Nanobody design against an MpsC domain-containing protein

The target was the Na+-translocating membrane potential-generating system MpsC domain-containing protein from Atribacterota, possibly a single domain of it.

Target sequence: MKKKSELESQISSTLIQFEKEYMGRGPVDIKTYLFDDIVFIRLKGVLTKAETQLASGGSKDNRDLIKRVRIELLEKGRPLLEAIIENILNRKVVSLHTDISTRTGERLIIFTLNEPLNDLV

Starting nanobody, numbered sequentially along the chain: EVQLVESGGGLVQPGGSLRLSCAASGYTSGIDLTGWYRQAPGKGREFVAAILKNGRIVYADSVKGRFTISRDNSKNTVYLQMNSLRAEDTAVYYCAATNLGKPAKTYWGQGTQVTVSS

In silico complex, binder last:
């Protein structure tokens, strides 16, 4: 049996490296939660100063652009990220759901799995 | 500490092939995955292919079916066979090795230029 905290830490480390590699900086904070068939990842401080300035101008188009760019960057690295998650958890990823709050600079990344994580301690 | 040295880049015509090599030295037993990334001028670095410690192989959608990653553990070397090359494959290709410990650490090579041009 693998410890839940070790798996959560490995996943957090993966996401930090992913954010540094694809976004140019790591998050200010990250927390991973494993429960049922869900991997829930909360990242704080993911927007650059430039992106934050762009979002604060009040334009919906600017906020949509920021979100679109971030989704595109995630999709380019998604196969690697999913493979690492699957290896860590000995499960298959079924779906990925993600969004960024341009107001707070927070990102949520949620993976759903093919089977629950009932064997963690 | 891990050191990575890439080789095999060069100039090639569209439809051609190249084989990149990434030789690793130092303490490699803690490495959980090794892979290839690329960066075109003015663009962000993007994932190309990786091989995990257990042998699982992962490709980016843009290269699947054209590129093949492989590993020779006796030489501590990972290869990227690139076939059916296109202009959009032009980039500096980087080898990277990642320890997913606490803290996680990624070691990067210096990069090798691949140019696809007629």
């Amino acid at each position: 049996m693998k410890k839940k905290s070790e798996l959560e830490s490995q996943i957090s480390s993966t996401l930090i490296q992913f954010e540094k590699e694809y976004m140019g900086r790591g998050p200010v904070d990250i927390k991973t939660y494993l429960f049922d068939d869900i991997v829930f990842i909360r990242l704080k401080g993911v927007l650059t100063k430039a992106e934050t300035q762009l979002a604060s101008g009040g334009s919906k188009d600017n906020r949509d652009l920021i979100k679109r760019v971030r989704i595109e960057l995630l999709e380019k690295g998604r196969p690697l990220l999913e493979a690492i998650i699957e290896n860590i958890l000995n499960r298959k990823v079924v779906s990925l759901h993600t969004d960024i709050s341009t107001r707070t600079g927070e990102r949520l990344i949620i993976f759903t799995l093919n089977e629950p994580l009932n064997d963690l301690v | 500490e891990v050191q990575l040295v890439e080789s095999g880049g060069g100039l090639v015509q569209p439809g051609g092939s190249l084989r990149l090599s990434c030789a690793a030295s130092g303490y490699t037993s803690g490495i959980d995955l090794t892979g290839w990334y690329r960066q075109a001028p003015g663009k962000g670095r993007e994932f190309v292919a990786a091989i995990l410690k257990n042998g699982r192989i992962v490709y980016a959608d843009s290269v699947k079916g054209r590129f093949t990653i492989s590993r020779d553990n006796s030489k501590n070397t990972v290869y990227l066979q690139m076939n059916s090359l296109r202009a959009e494959d032009t980039a500096v290709y980087y080898c990277a090795a990642t320890n997913l410990g606490k803290p996680a650490k990624t070691y990067w090579g210096q990069g090798t230029q691949v140019t696809v041009s007629s």

Every structure and binding outcome here came from computational prediction, and none was measured.

Variant 1. Two CDR3 mutations were evaluated in the starting binder, the initial reference: glycine 101 to histidine and alanine 104 to arginine. Gly101 had grazed target Ser13, while Ala104 lay against target Ser13 and Gln17. This binder was predicted to bind more weakly than the reference. His101 only brushed target Gln10, and Arg104 hydrogen-bonded to Ser13 but lost Gln17. Added bulk may have strained the loop, though neither mutation could be blamed individually.

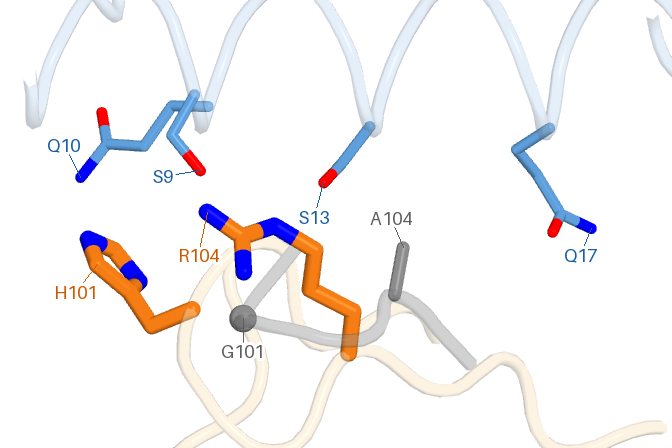
Glycine 101 to histidine and alanine 104 to arginine, with old side chains gray, new ones orange, and target Ser9, Gln10, Ser13 and Gln17 blue. Each close-up shows one of several predicted models, with close polar atoms joined by dashes; the text goes by what most predictions agree on, which may be fewer bonds.

Variant 2. When alanine 104 to glutamine was introduced alone, at the position facing target Ser13 and Gln17, predicted binding held steady. Gln104 hydrogen-bonded to target Thr14, and the binder's Leu100 backbone to target Gln10. However, CDR2 lost more contacts than it gained, including a hydrogen bond to target Asn87. The changes perhaps cancelled, and the reference stayed.

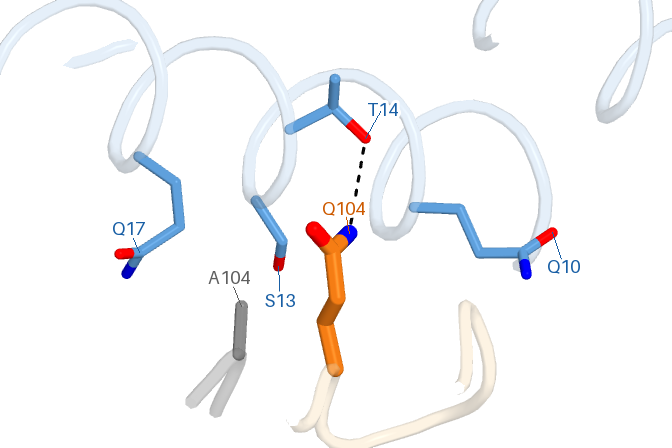
Alanine 104 to glutamine, with target Gln10, Ser13, Thr14 and Gln17.

Variant 3. Valine 58 to tyrosine was examined in CDR2, where the valine rested on target Pro79 and Ala83. Predicted binding was greatly diminished, and the binder could not be placed reliably. Those small target side chains probably brought the helix too close to accommodate a ring.

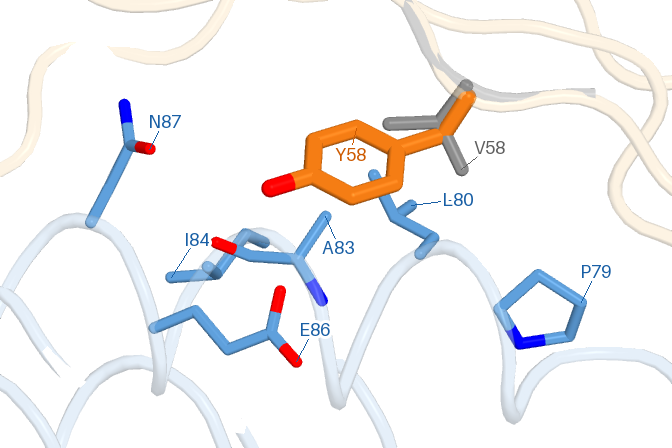
Valine 58 to tyrosine, laid onto the reference pose, with target Pro79, Leu80, Ala83 and Ile84.

Variant 4. Lysine 102 to tyrosine replaced a CDR3 residue that scarcely reached target Ser9. Predicted affinity stayed level, and the reference was retained. Tyr102 settled against Ser9, and the loop backbone gained hydrogen bonds to target Gln10 and Ser13, but binder Ala104 left target Gln17. The extra contacts apparently brought little net benefit.

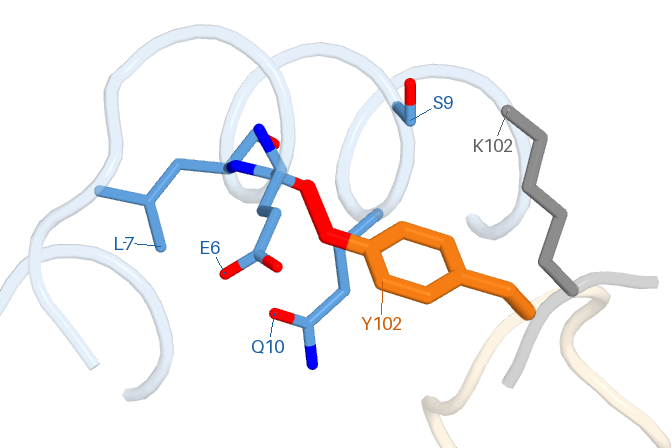
Lysine 102 to tyrosine, with target Glu6, Leu7, Ser9 and Gln10.

Variant 5. Carrying lysine 102 to leucine at the same loose contact with target Ser9, the binder was improved in predicted binding and became the reference. Leu102 covered both Ser9 and Gln10 of the target. The binder's Ala104 backbone hydrogen-bonded to target Ser13, although contacts with target Gln17 were lost. A branched aliphatic side chain plausibly fitted the carbon portions of these polar residues better than lysine or tyrosine.

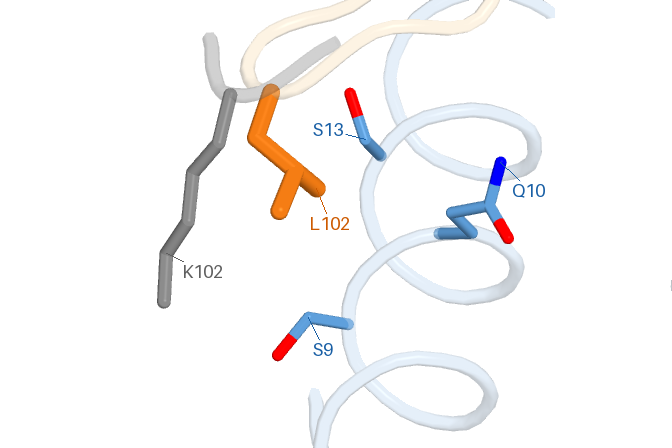
Lysine 102 to leucine, with target Ser9, Gln10 and Ser13.

Variant 6. Leucine 102 to glutamate altered the residue now covering target Ser9 and Gln10. The mutation was predicted to be detrimental to binding and was dropped. Glu102 made only glancing contact with target Ser9 and Ser13, and binder Tyr37 lost target Leu80, while binder Thr106 regained a hydrogen bond to target Gln17. Like lysine, the charged glutamate probably preferred solvent to this surface.

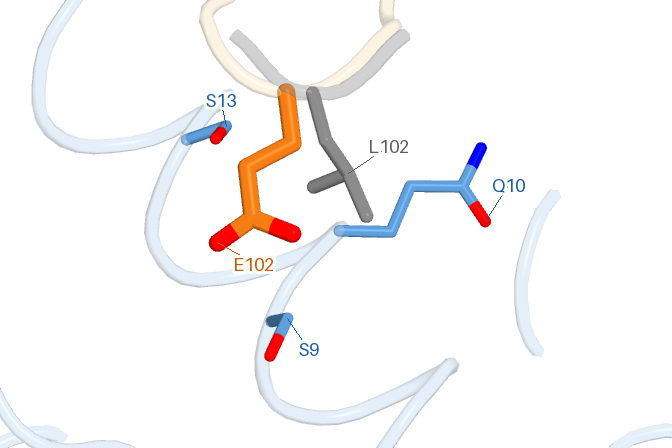
Leucine 102 to glutamate, with target Ser9, Gln10 and Ser13.

Variant 7. Leucine 52 to glutamate and tyrosine 59 to asparagine were evaluated together in CDR2. Leu52 had leaned on target Asn87, and Tyr59 had skimmed target Pro79. This binder was predicted to bind far more weakly than the reference, with no dependable binding geometry. A carboxylate near the nonpolar target Ala83 may have been costly, but the two effects were not separated.

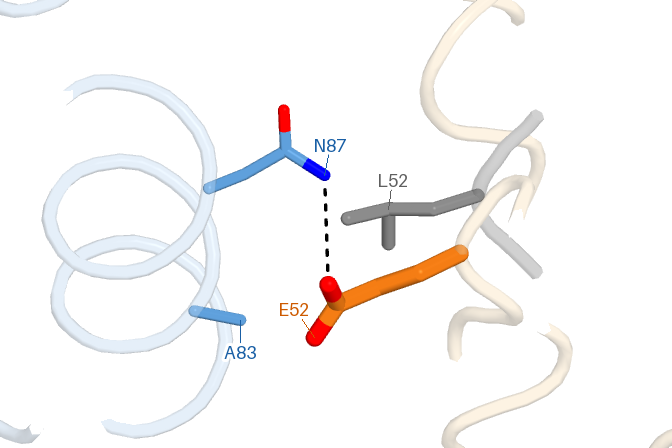
Leucine 52 to glutamate, with target Ala83 and Asn87.

Variant 8. When leucine 33 to arginine was introduced in CDR1, where the leucine contacted target Ile84, predicted binding declined sharply. No convincing complex emerged. The likely cause was a long, charged side chain forced against a hydrophobic patch, where it would have had to shed water.

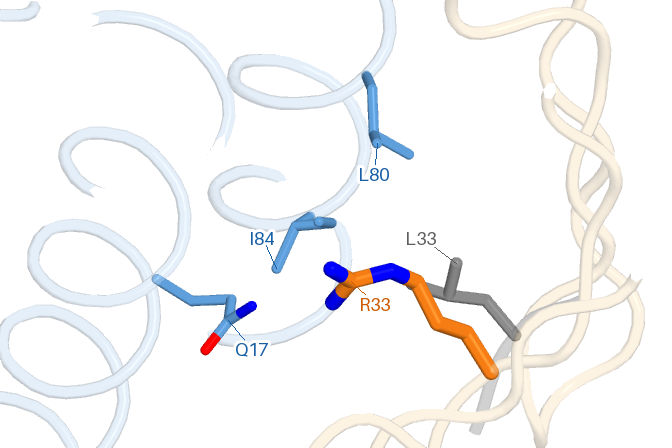
Leucine 33 to arginine, with target Gln17, Leu80 and Ile84.

Variant 9. Leucine 52 to phenylalanine was examined with asparagine 54 to proline. Leu52 had rested on target Asn87, which Asn54 by then hardly reached. Predicted binding was enhanced, and both mutations entered the reference. Phe52 spanned target Ala83, Ile84 and Asn87, while binder Leu33 slipped off Ile84 and Pro54 made no lasting contact. The ring may have buried more surface and the proline may have stiffened the loop, but neither was tested alone.

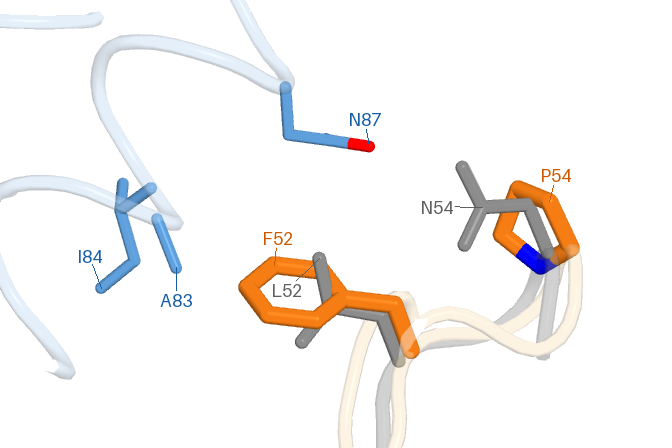
Leucine 52 to phenylalanine and asparagine 54 to proline, with target Ala83, Ile84 and Asn87.

Variant 10. Phenylalanine 52 to tyrosine added a hydroxyl to the ring lying across target Ala83, Ile84 and Asn87. Predicted affinity fell steeply, and the variant had no well-defined position on the target. The ring's tip probably sat where a hydroxyl lacked either room or a hydrogen-bonding partner.

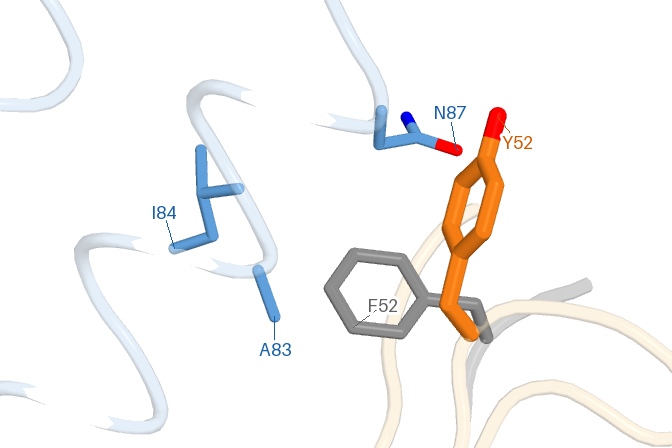
Phenylalanine 52 to tyrosine, laid onto the reference pose, with target Ala83, Ile84 and Asn87.

Variant 11. Carrying valine 58 to phenylalanine, at the contact with target Pro79 and Ala83, the binder was severely impaired in predicted binding. Its placement was again uncertain. Because tyrosine and phenylalanine fared alike here, ring size seemed a better explanation than hydroxyl polarity.

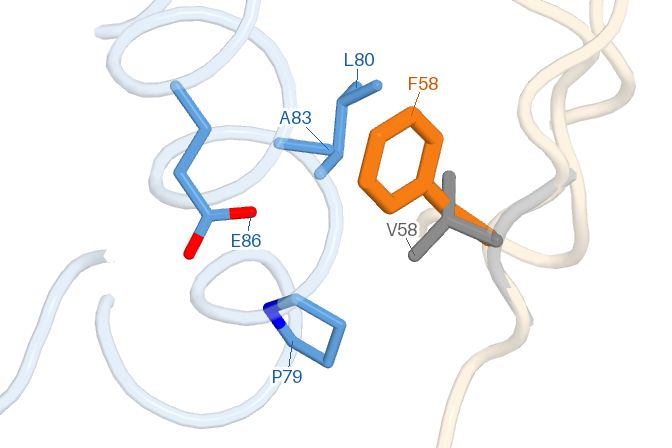
Valine 58 to phenylalanine, laid onto the reference pose, with target Pro79, Leu80, Ala83 and Glu86.

Variant 12. Phenylalanine 52 to tyrosine was combined with valine 58 to isoleucine. The old residues had together covered target Pro79, Ala83, Ile84 and Asn87. The pair was predicted to be highly detrimental to binding and yielded no trustworthy complex. Tyr52 alone had done the same, so Ile58 offered no evident rescue, and its own effect remained unknown.

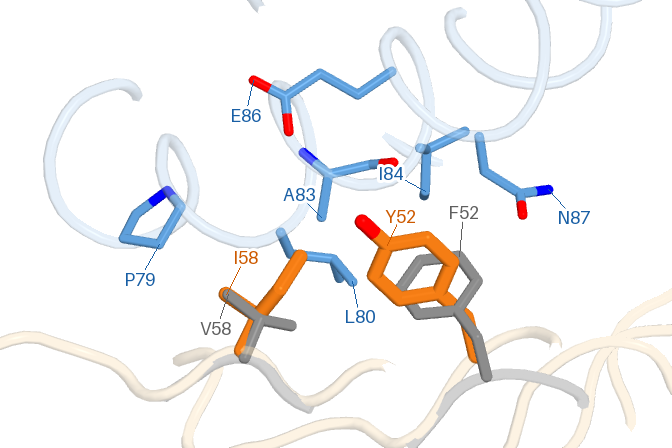
Phenylalanine 52 to tyrosine and valine 58 to isoleucine, laid onto the reference pose, with target Pro79, Ala83, Ile84 and Asn87.

Variant 13. Leucine 100 to phenylalanine was evaluated in CDR3. The leucine had touched target Thr14 and Ile84, with its backbone hydrogen-bonded to target Gln10. This binder was predicted to bind about as strongly as the reference, which stayed in place. Phe100 preserved these contacts, and binder Thr106 hydrogen-bonded to target Gln17. The ring appeared to fit without adding useful packing.

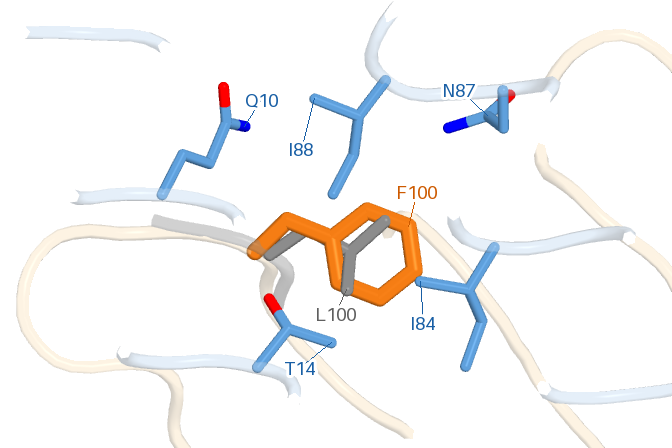
Leucine 100 to phenylalanine, with target Gln10, Thr14, Ile84, Asn87 and Ile88.

Variant 14. Alanine 104 to glutamine was introduced again, now alongside binder Phe52, Pro54 and Leu102. The alanine had held target Ser13 through packing and a backbone hydrogen bond. Predicted binding improved, making this the reference. Gln104 still lay on Ser13 but hydrogen-bonded to target Thr14 instead, while binder Phe47 and Trp108 lost target Tyr22 and Glu21, respectively. Unlike in variant 2, CDR2 kept its contacts, which may have let the Thr14 bond pay off.

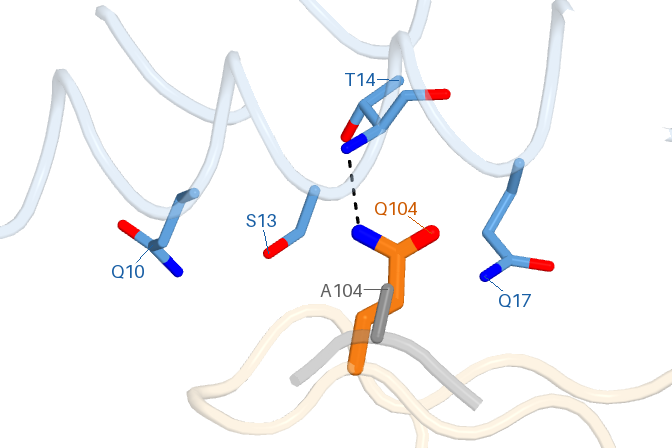
Alanine 104 to glutamine, with target Gln10, Ser13, Thr14 and Gln17.

Variant 15. Lysine 53 to arginine was examined with leucine 100 to phenylalanine. Lys53 had no persistent target contact, whereas Leu100 touched target Ile84 and made the backbone bond to target Gln10. Predicted binding was diminished, and the pair was dropped. Arg53 also stayed clear of the target. Phe100 kept Ile84 but lost the Gln10 bond, a possible cause, although the binder's Gln104 backbone gained one to target Ser13.

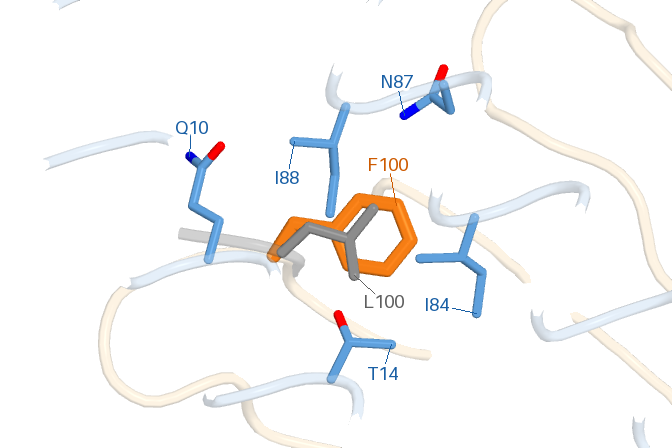
Leucine 100 to phenylalanine in the double mutant, with target Gln10, Thr14, Ile84, Asn87 and Ile88.

Variant 16. Leucine 100 to phenylalanine was then made alone, at the same contacts with target Ile84 and Gln10. Predicted affinity fell relative to the reference. The same exchange of backbone hydrogen bonds occurred, so Arg53 was not needed for the decline. With binder Gln104 now engaging target Thr14, the loop may have had less room for the ring it tolerated in variant 13.

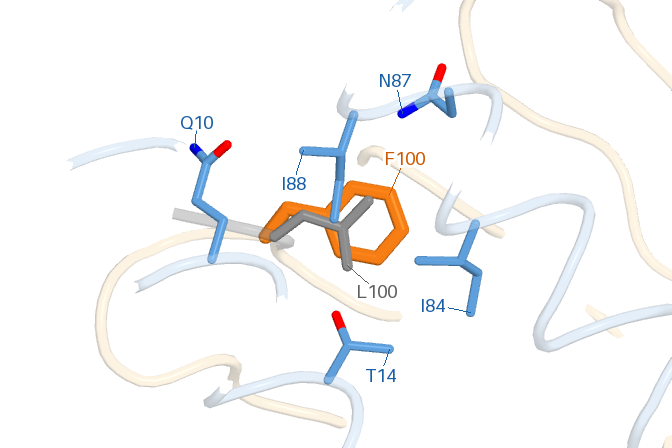
Leucine 100 to phenylalanine alone, with target Gln10, Thr14, Ile84, Asn87 and Ile88.

The best design was variant 14, carrying leucine 52 to phenylalanine, asparagine 54 to proline, lysine 102 to leucine and alanine 104 to glutamine. It was predicted to bind far better than the starting nanobody, with moderate confidence in the modelled interface.

Final sequence: EVQLVESGGGLVQPGGSLRLSCAASGYTSGIDLTGWYRQAPGKGREFVAAIFKPGRIVYADSVKGRFTISRDNSKNTVYLQMNSLRAEDTAVYYCAATNLGLPQKTYWGQGTQVTVSS

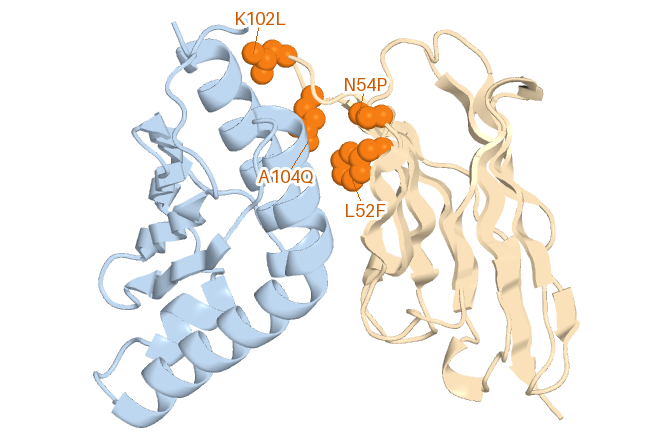
The final complex, with the target pale blue, the binder pale orange and side chains differing from the start as orange spheres.

The predictions favored close, largely nonpolar packing on the target's helical stretch from Pro79 to Asn87. Binder Leu33 met Ile84, Phe52 spanned Ala83, Ile84 and Asn87, and the small Val58 fitted over Pro79 and Ala83. Binder Tyr37 and Phe47 covered target Leu80, Arg56 lay along target Ala83 and Glu86, and Arg45 formed a salt bridge with target Glu21, though these binder positions were never varied. On the target's N-terminal helix, the predictions favored leucine at binder position 102 against Ser9 and Gln10, and, once the other mutations were present, glutamine at 104 to reach Thr14. Leucine at 100 bridged the two helices, touching target Ile84 while its backbone bonded to Gln10. The binder features to avoid, as modelled, were arginine at 33, tyrosine at 52, aromatic rings at 58, charge at 102, and phenylalanine at 100 alongside Gln104.